# Shaping a minibinder against ribonuclease VapC

How does a small protein grip a surface made largely of charged side chains and exposed backbone? Water already serves these groups well, so a binder has to replace the hydrogen bonds it displaces. That is the problem this site on the bacterial ribonuclease VapC poses for an 85-residue minibinder. Nothing here is measured: all structures and outcomes are computed.

Target sequence: MIAYVDSSVLLRKVLRQPGSLREWTAVGTGVASALAETECLRTLDRLRLRAGLSDQELARRRQTVFRLLESLEVVEVTAPVLARAAQPLPTELGTLDAIHLATALLWREHRGDDIVMATHDVSLARAARACGLTVVGASGA

Starting binder: GLSPQQREFYAQLERSLEGRAARFVRNNPRAGMTREAAEDILDVEEYDDAARENGFDSEAERAGVVRYAADLQQRLYEEFRRRAQ

Computed backbone of the complex, before any changes:
């Protein structure tokens, strides 16, 4: 399948957290924002400061971030993406999630292919569904 | 012999890995794909679980699926890199 993946999906894999995206094995074309790299690396830096990750552990987890992204189509945060993220949305959404949603919507528009939103974030999942995207990775229960 | 479910699982696995390897080559045309990189990109735990759900019941069968997937990811990367030159 073709899936847009946000930083929540990547971080569960990088940090080996429970509830990682099961549909990962079905993703042939993965799409992410360049924003996801910054989000993942900022999270790792914050964990280093709070939990005391060794230099070796940090380097290894950063390497996993880069490897995952290199297997994905990474879309830059361009002026059109930002303009679309600024448009009114059907549900409440923070700025970073709005950029993820806009990236997925513009990708679909430009490529003419359906894309699944893969996210563990409930707010992003709700907004994506309201915009007509199929969502995986967020429990509806 | 493989069951119809097991054959379909391998066919889906191969299609997914082709897409991922092709993208990795596009982003990394000069670096080789190490086994560690293949396993990171694959997320081997998800493949073990997926194999279990698709009729690979024993630990040995699932380990065989995971080894095949990692081997295939590396071979597809090298094949696509060669074709791109």

Each variant is compared with the parent sequence, the best design up to that point.

## E46Y

Does E46Y hurt binding?

Prediction: Yes, severely. The binder's Glu46 sits in a loop, just grazing the target around Lys13 and Ser20. With tyrosine there, no reliable bound arrangement emerges. The original contacts are so light that the ring's bulk is a plausible cause.

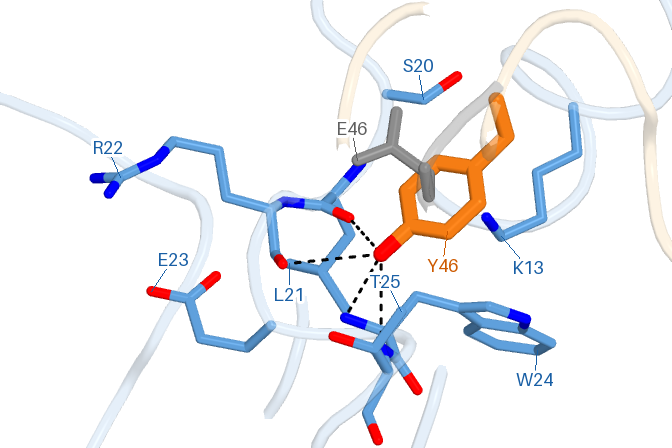
E46Y near target Lys13, Ser20 and Trp24, with the old side chain gray, the new one orange and target residues blue. Dashes in these pictures mark polar contacts in a single prediction; the discussion ignores those that don't recur across predictions.

## L17A

Does L17A improve binding to the target?

Prediction: Yes, and it becomes the parent sequence. Neither leucine nor alanine at this helix 1 position keeps contact with VapC. Next door, however, the binder's Ser16 moves its hydrogen bonds from the backbone of target Thr25 and Ala26 to that of Trp24 and Val27. The smaller side chain may let the helix settle differently.

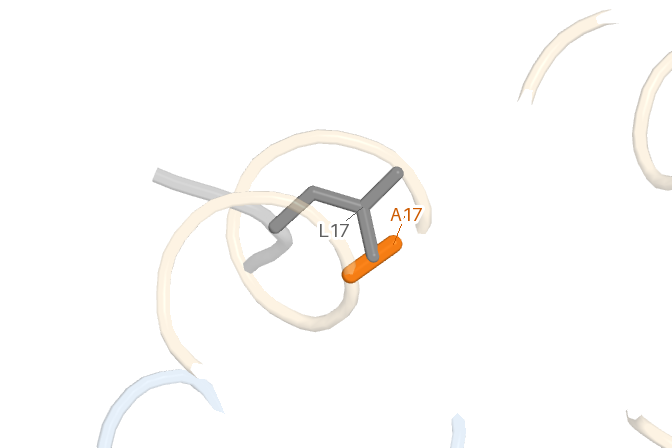
L17A, with no target residue close enough to draw.

## Q12E/L13Y/R23K/D40E

Is Q12E/L13Y/R23K/D40E a stronger binder than the parent sequence, or a weaker one?

Prediction: A much weaker one. The three substituted helix 1 positions keep their partners, and Glu40 in helix 2 still hydrogen-bonds to target Thr64 and pairs with Arg67. Elsewhere, binder Ser16 loses its bonds to the target backbone. That may contribute, but no single substitution can be blamed.

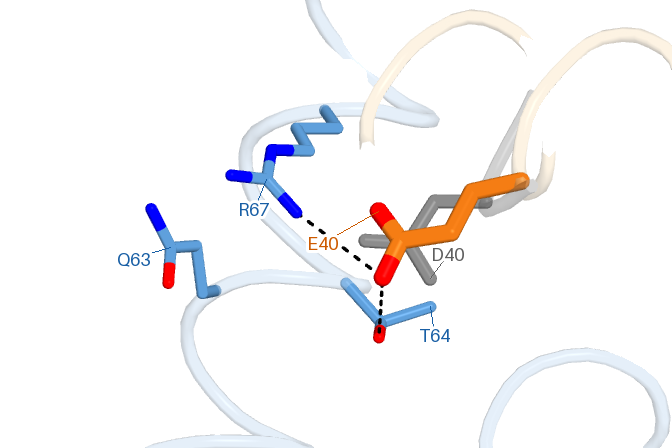
D40E beside target Gln63, Thr64 and Arg67.

## F24Y

Does the F24Y variant gain or lose affinity?

Prediction: Neither; affinity is about the same, and the parent sequence stays. Both rings lie against target Arg67, Glu70 and Ser71 from helix 1, so the added hydroxyl appears to make little difference.

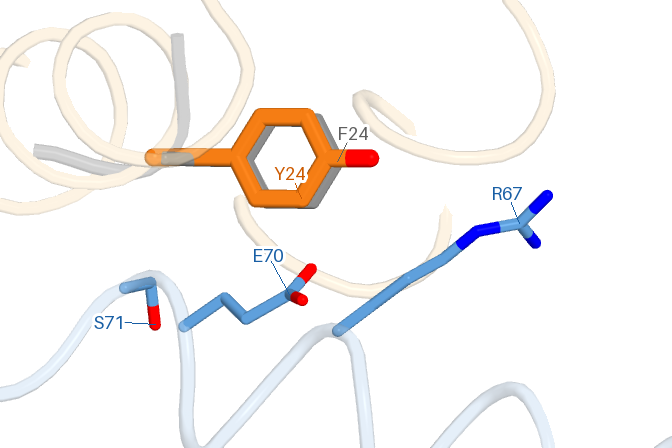
F24Y with target Arg67, Glu70 and Ser71.

## E45L

How does E45L change binding?

Prediction: It erodes binding sharply. The binder's loop residue Glu45 rests against target Arg16 and forms a salt bridge with it. The leucine variant cannot be placed on the target with confidence. A greasy side chain is probably a poor fit for this charged spot.

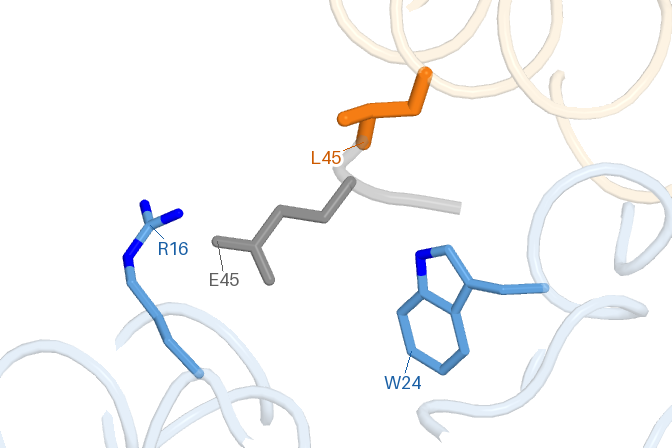
E45L laid onto the earlier design's pose, near target Arg16 and Trp24.

## N28Y

Does N28Y harm binding?

Prediction: Yes, badly. Binder Asn28, in the loop after helix 1, hydrogen-bonds to target Glu70, and the tyrosine variant yields no convincing complex. Tyrosine can also donate a hydrogen bond, but its hydroxyl may reach too far to replace the compact amide.

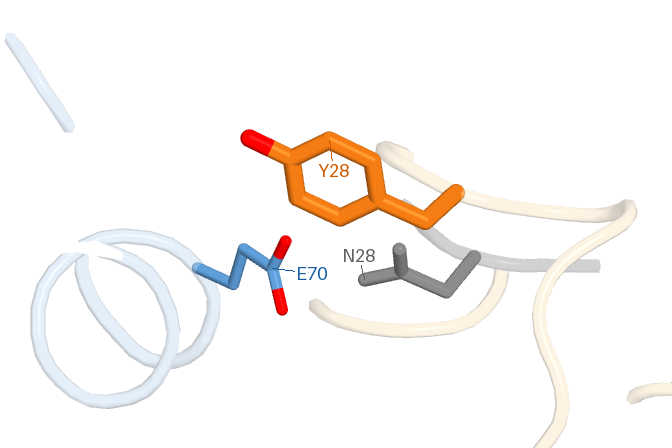
N28Y beside target Glu70.

## S16A/A37D/E46I/A50V

Is S16A/A37D/E46I/A50V an improvement?

Prediction: No, a large regression, with no dependable binding mode. Binder Ser16 gives up the hydroxyl that bonds to the target backbone, and Glu46 the charge that pairs with target Lys13 in the current parent sequence. The binder's Ala37 in helix 2 and Ala50 in helix 3, which only brush VapC, both become larger residues. These effects cannot be separated.

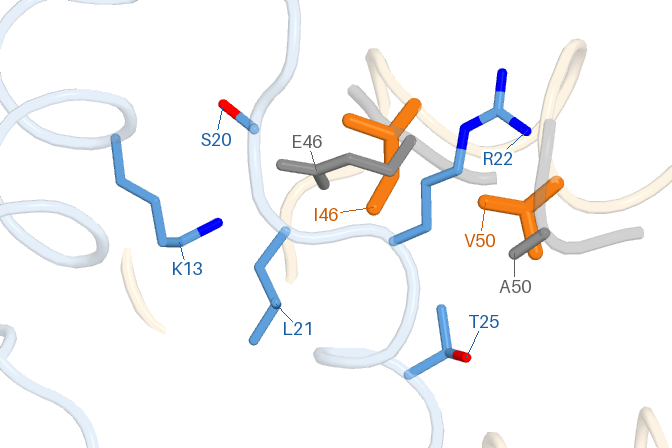
E46I and A50V near target Lys13, Ser20, Arg22 and Thr25.

## S16I

Which better describes S16I: a stronger binder or a weaker one?

Prediction: A far weaker one. Isoleucine presses against target Ala26, Val27 and Gly28, but its side chain cannot reproduce serine's hydrogen bonds to the backbone of Trp24 and Val27. Covering polar backbone groups without offering them a partner is likely to be costly.

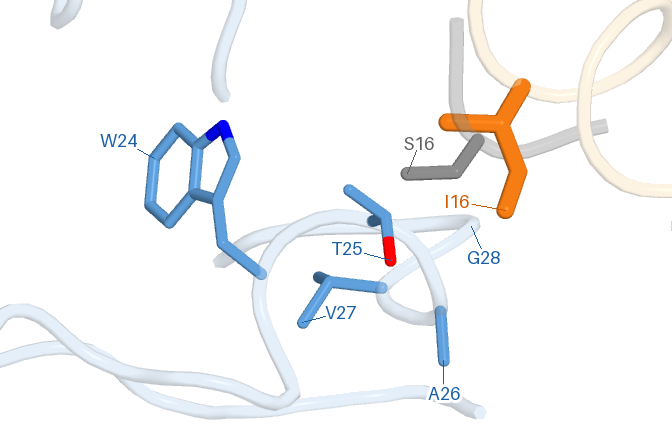
S16I along the target stretch from Trp24 to Gly28.

## I41E

Does I41E gain or lose affinity for VapC?

Prediction: It loses a great deal. Binder Ile41, in helix 2, nestles against target Arg67, Leu68 and Ser71, whereas the glutamate variant finds no clear docking position. Despite the nearby arginine, this patch seems to need nonpolar packing, and taking a carboxylate out of water is expensive.

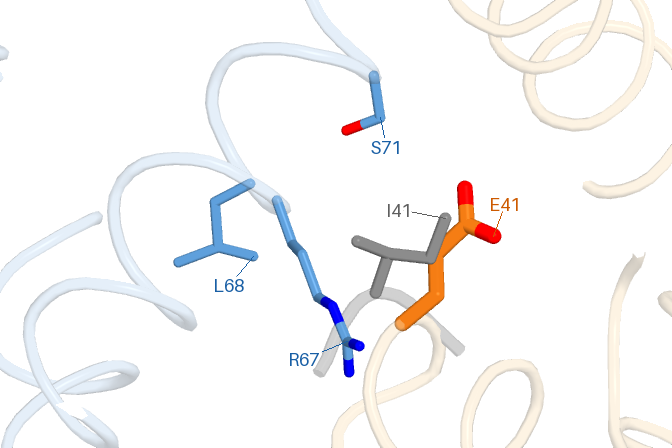
I41E facing target Arg67, Leu68 and Ser71.

## Q12L/F24K

What does Q12L/F24K do to binding?

Prediction: It weakens binding greatly. Binder position 12 still touches target Ala26. The new Lys24 gains a salt bridge and a backbone hydrogen bond with target Glu70, but loses the ring's contact with Arg67. Binder Ser16 also trades its bonds to target Trp24 and Val27 for one to Ala26. Either substitution could be responsible, but a new salt bridge clearly guarantees nothing.

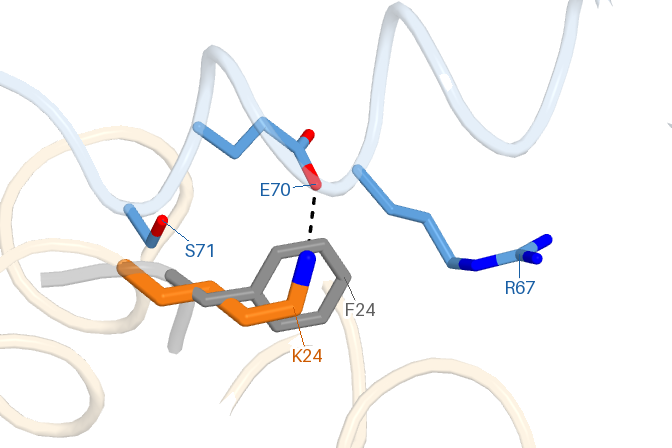
F24K with target Arg67, Glu70 and Ser71.

## L13F

Does L13F hurt binding?

Prediction: Yes, it does. Binder Leu13 in helix 1 sits against target Thr25, which phenylalanine only skims. Binder Ile41 also loses contact with target Arg67 and Leu68, suggesting that the rigid ring disturbs the fit beyond its own neighborhood.

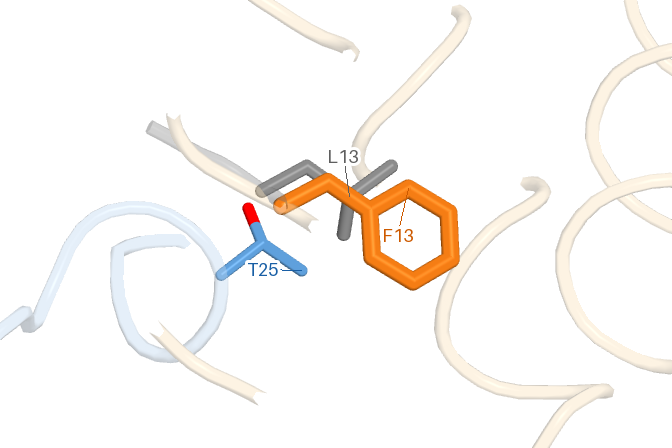
L13F beside target Thr25.

## F24Y/I41V/E46Q/Q73R

Does F24Y/I41V/E46Q/Q73R improve on the parent sequence?

Prediction: Yes, and all four substitutions carry forward. Binder Tyr24 keeps the ring's contacts, while Val41 holds target Arg67 and Ser71 but not Leu68. Binder Gln46 swaps the salt bridge to target Lys13 for a hydrogen bond and leans on Trp24. Arg73, in the binder's helix 4, makes no lasting contact.

Elsewhere, binder Asp43 now pairs with target Lys13, and binder Ala50 meets target Thr25. F24Y alone is neutral, so the gain probably involves the others, though none can be singled out.

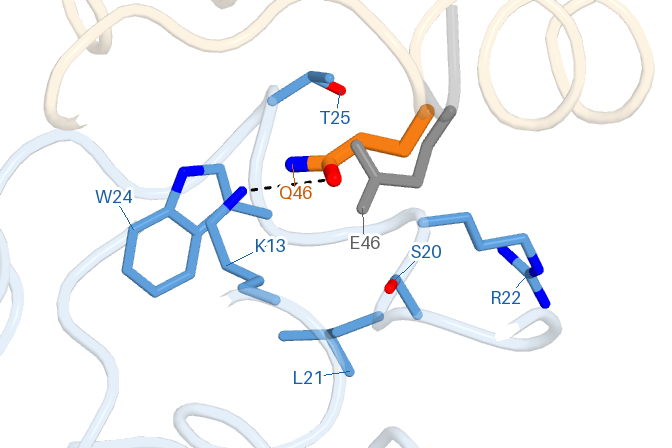
E46Q near target Lys13, Ser20 and Trp24.

## Q46G/E79L

Is Q46G/E79L a stronger binder or a weaker one?

Prediction: A stronger one, and the new parent sequence. Binder Gly46 gives up glutamine's contacts and scarcely reaches target Ser20, while position 79 in helix 4 stays off the interface. The contacts just gained by binder Asp43 and Ala50 disappear, but its Phe9, Leu13 and Ser16 gain contacts with target Thr25. A more flexible loop may help helix 1 seat itself, though E79L could also contribute.

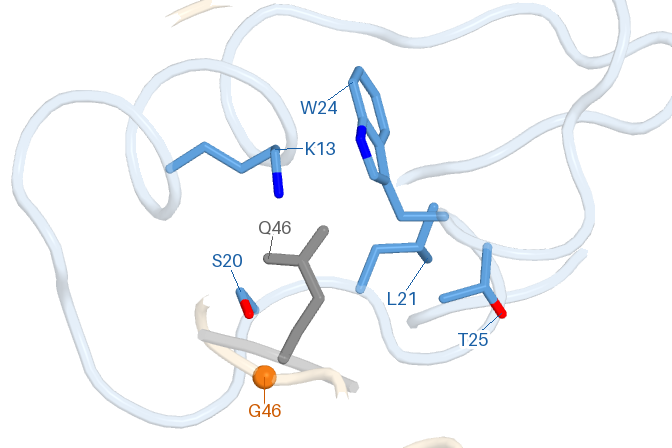
Q46G near target Lys13, Ser20, Trp24 and Thr25.

## S16E

Does S16E gain or lose affinity?

Prediction: It loses heavily. Glutamate hydrogen-bonds to the backbone of target Gly28 in place of Trp24 and Val27, and binder Phe9 and Leu13 lose their contacts with target Thr25. Taken with S16I, this suggests that the position needs small size as well as polarity.

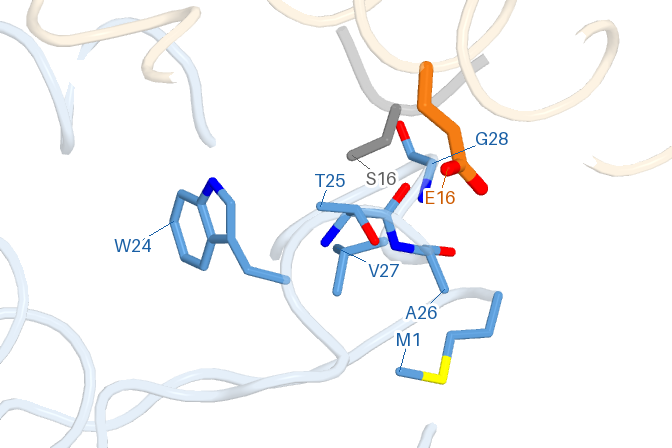
S16E alongside target Trp24 through Gly28.

## Y10L/Y24F/D48A/F80Y

How does Y10L/Y24F/D48A/F80Y change binding?

Prediction: It leaves binding much as it is, so the parent sequence stands. Binder positions 10, 48 and 80, in helices 1, 3 and 4, have no persistent target contact before or after. Phe24 keeps tyrosine's partners and adds a backbone hydrogen bond to target Glu70. Binder Glu45 loses its salt bridge to target Arg16, so that pairing alone may not explain the E45L result.

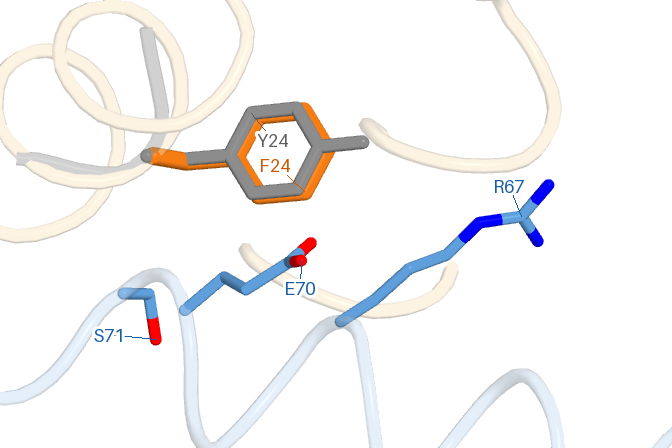
Y24F with target Arg67, Glu70 and Ser71.

## R23D

Does R23D damage binding?

Prediction: Yes, greatly. Binder Arg23 stretches from helix 1 across target Ser71, Leu72 and Glu73, whereas aspartate reaches only Ser71. The backbone hydrogen bond between binder Leu13 and target Thr25 also disappears. Shorter reach and a negative charge near target Glu73 are both plausible causes.

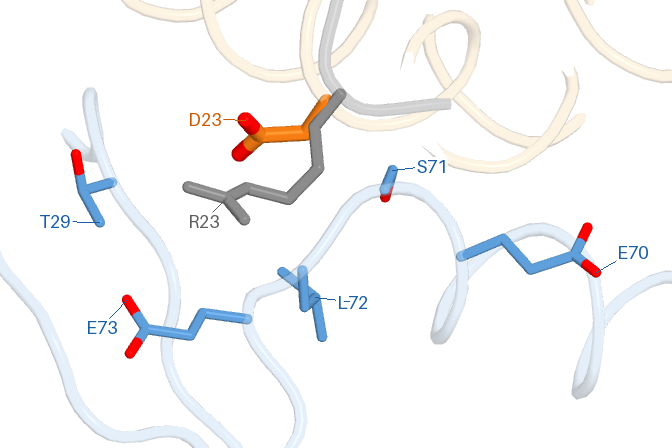
R23D near target Ser71, Leu72 and Glu73.

## What VapC wants from a binder

The best design carries L17A/F24Y/I41V/E46G/Q73R/E79L. It has a confidently modelled interface and is predicted to bind far better than the starting binder.

Final sequence: GLSPQQREFYAQLERSAEGRAARYVRNNPRAGMTREAAEDVLDVEGYDDAARENGFDSEAERAGVVRYAADLRQRLYELFRRRAQ

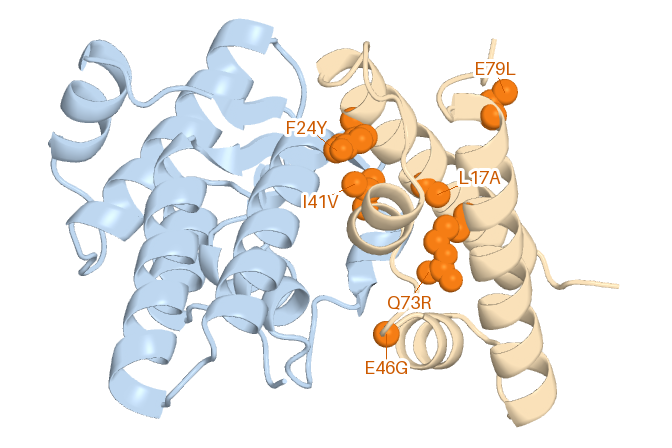
The final complex, with the target pale blue, the binder pale orange and side chains that differ from the start as orange spheres.

On the binder's helix 1, the predictions favor a small hydrogen-bonding serine at 16 to meet the target's exposed backbone, leucine over an aromatic ring at 13, and alanine over leucine at 17. They also favor a long arginine at 23 and either phenylalanine or tyrosine at 24, lying across the target around Ser71.

Further along the binder, they favor a compact amide at 28 for target Glu70, a branched nonpolar residue at 41, and glutamate over leucine at 45 near target Arg16. Binder Asp40 keeps its links to target Thr64 and Arg67, though it is never varied alone. Glutamine and glycine at 46 both appear in improved designs, each alongside other substitutions.

The predictions argue against larger residues at binder positions 16 and 28, bulky hydrophobic ones at 46, and negative charge at 23 or 41. Overall, they favor keeping the main contacts intact while trimming nearby side chains, possibly because this lets the binder seat itself better.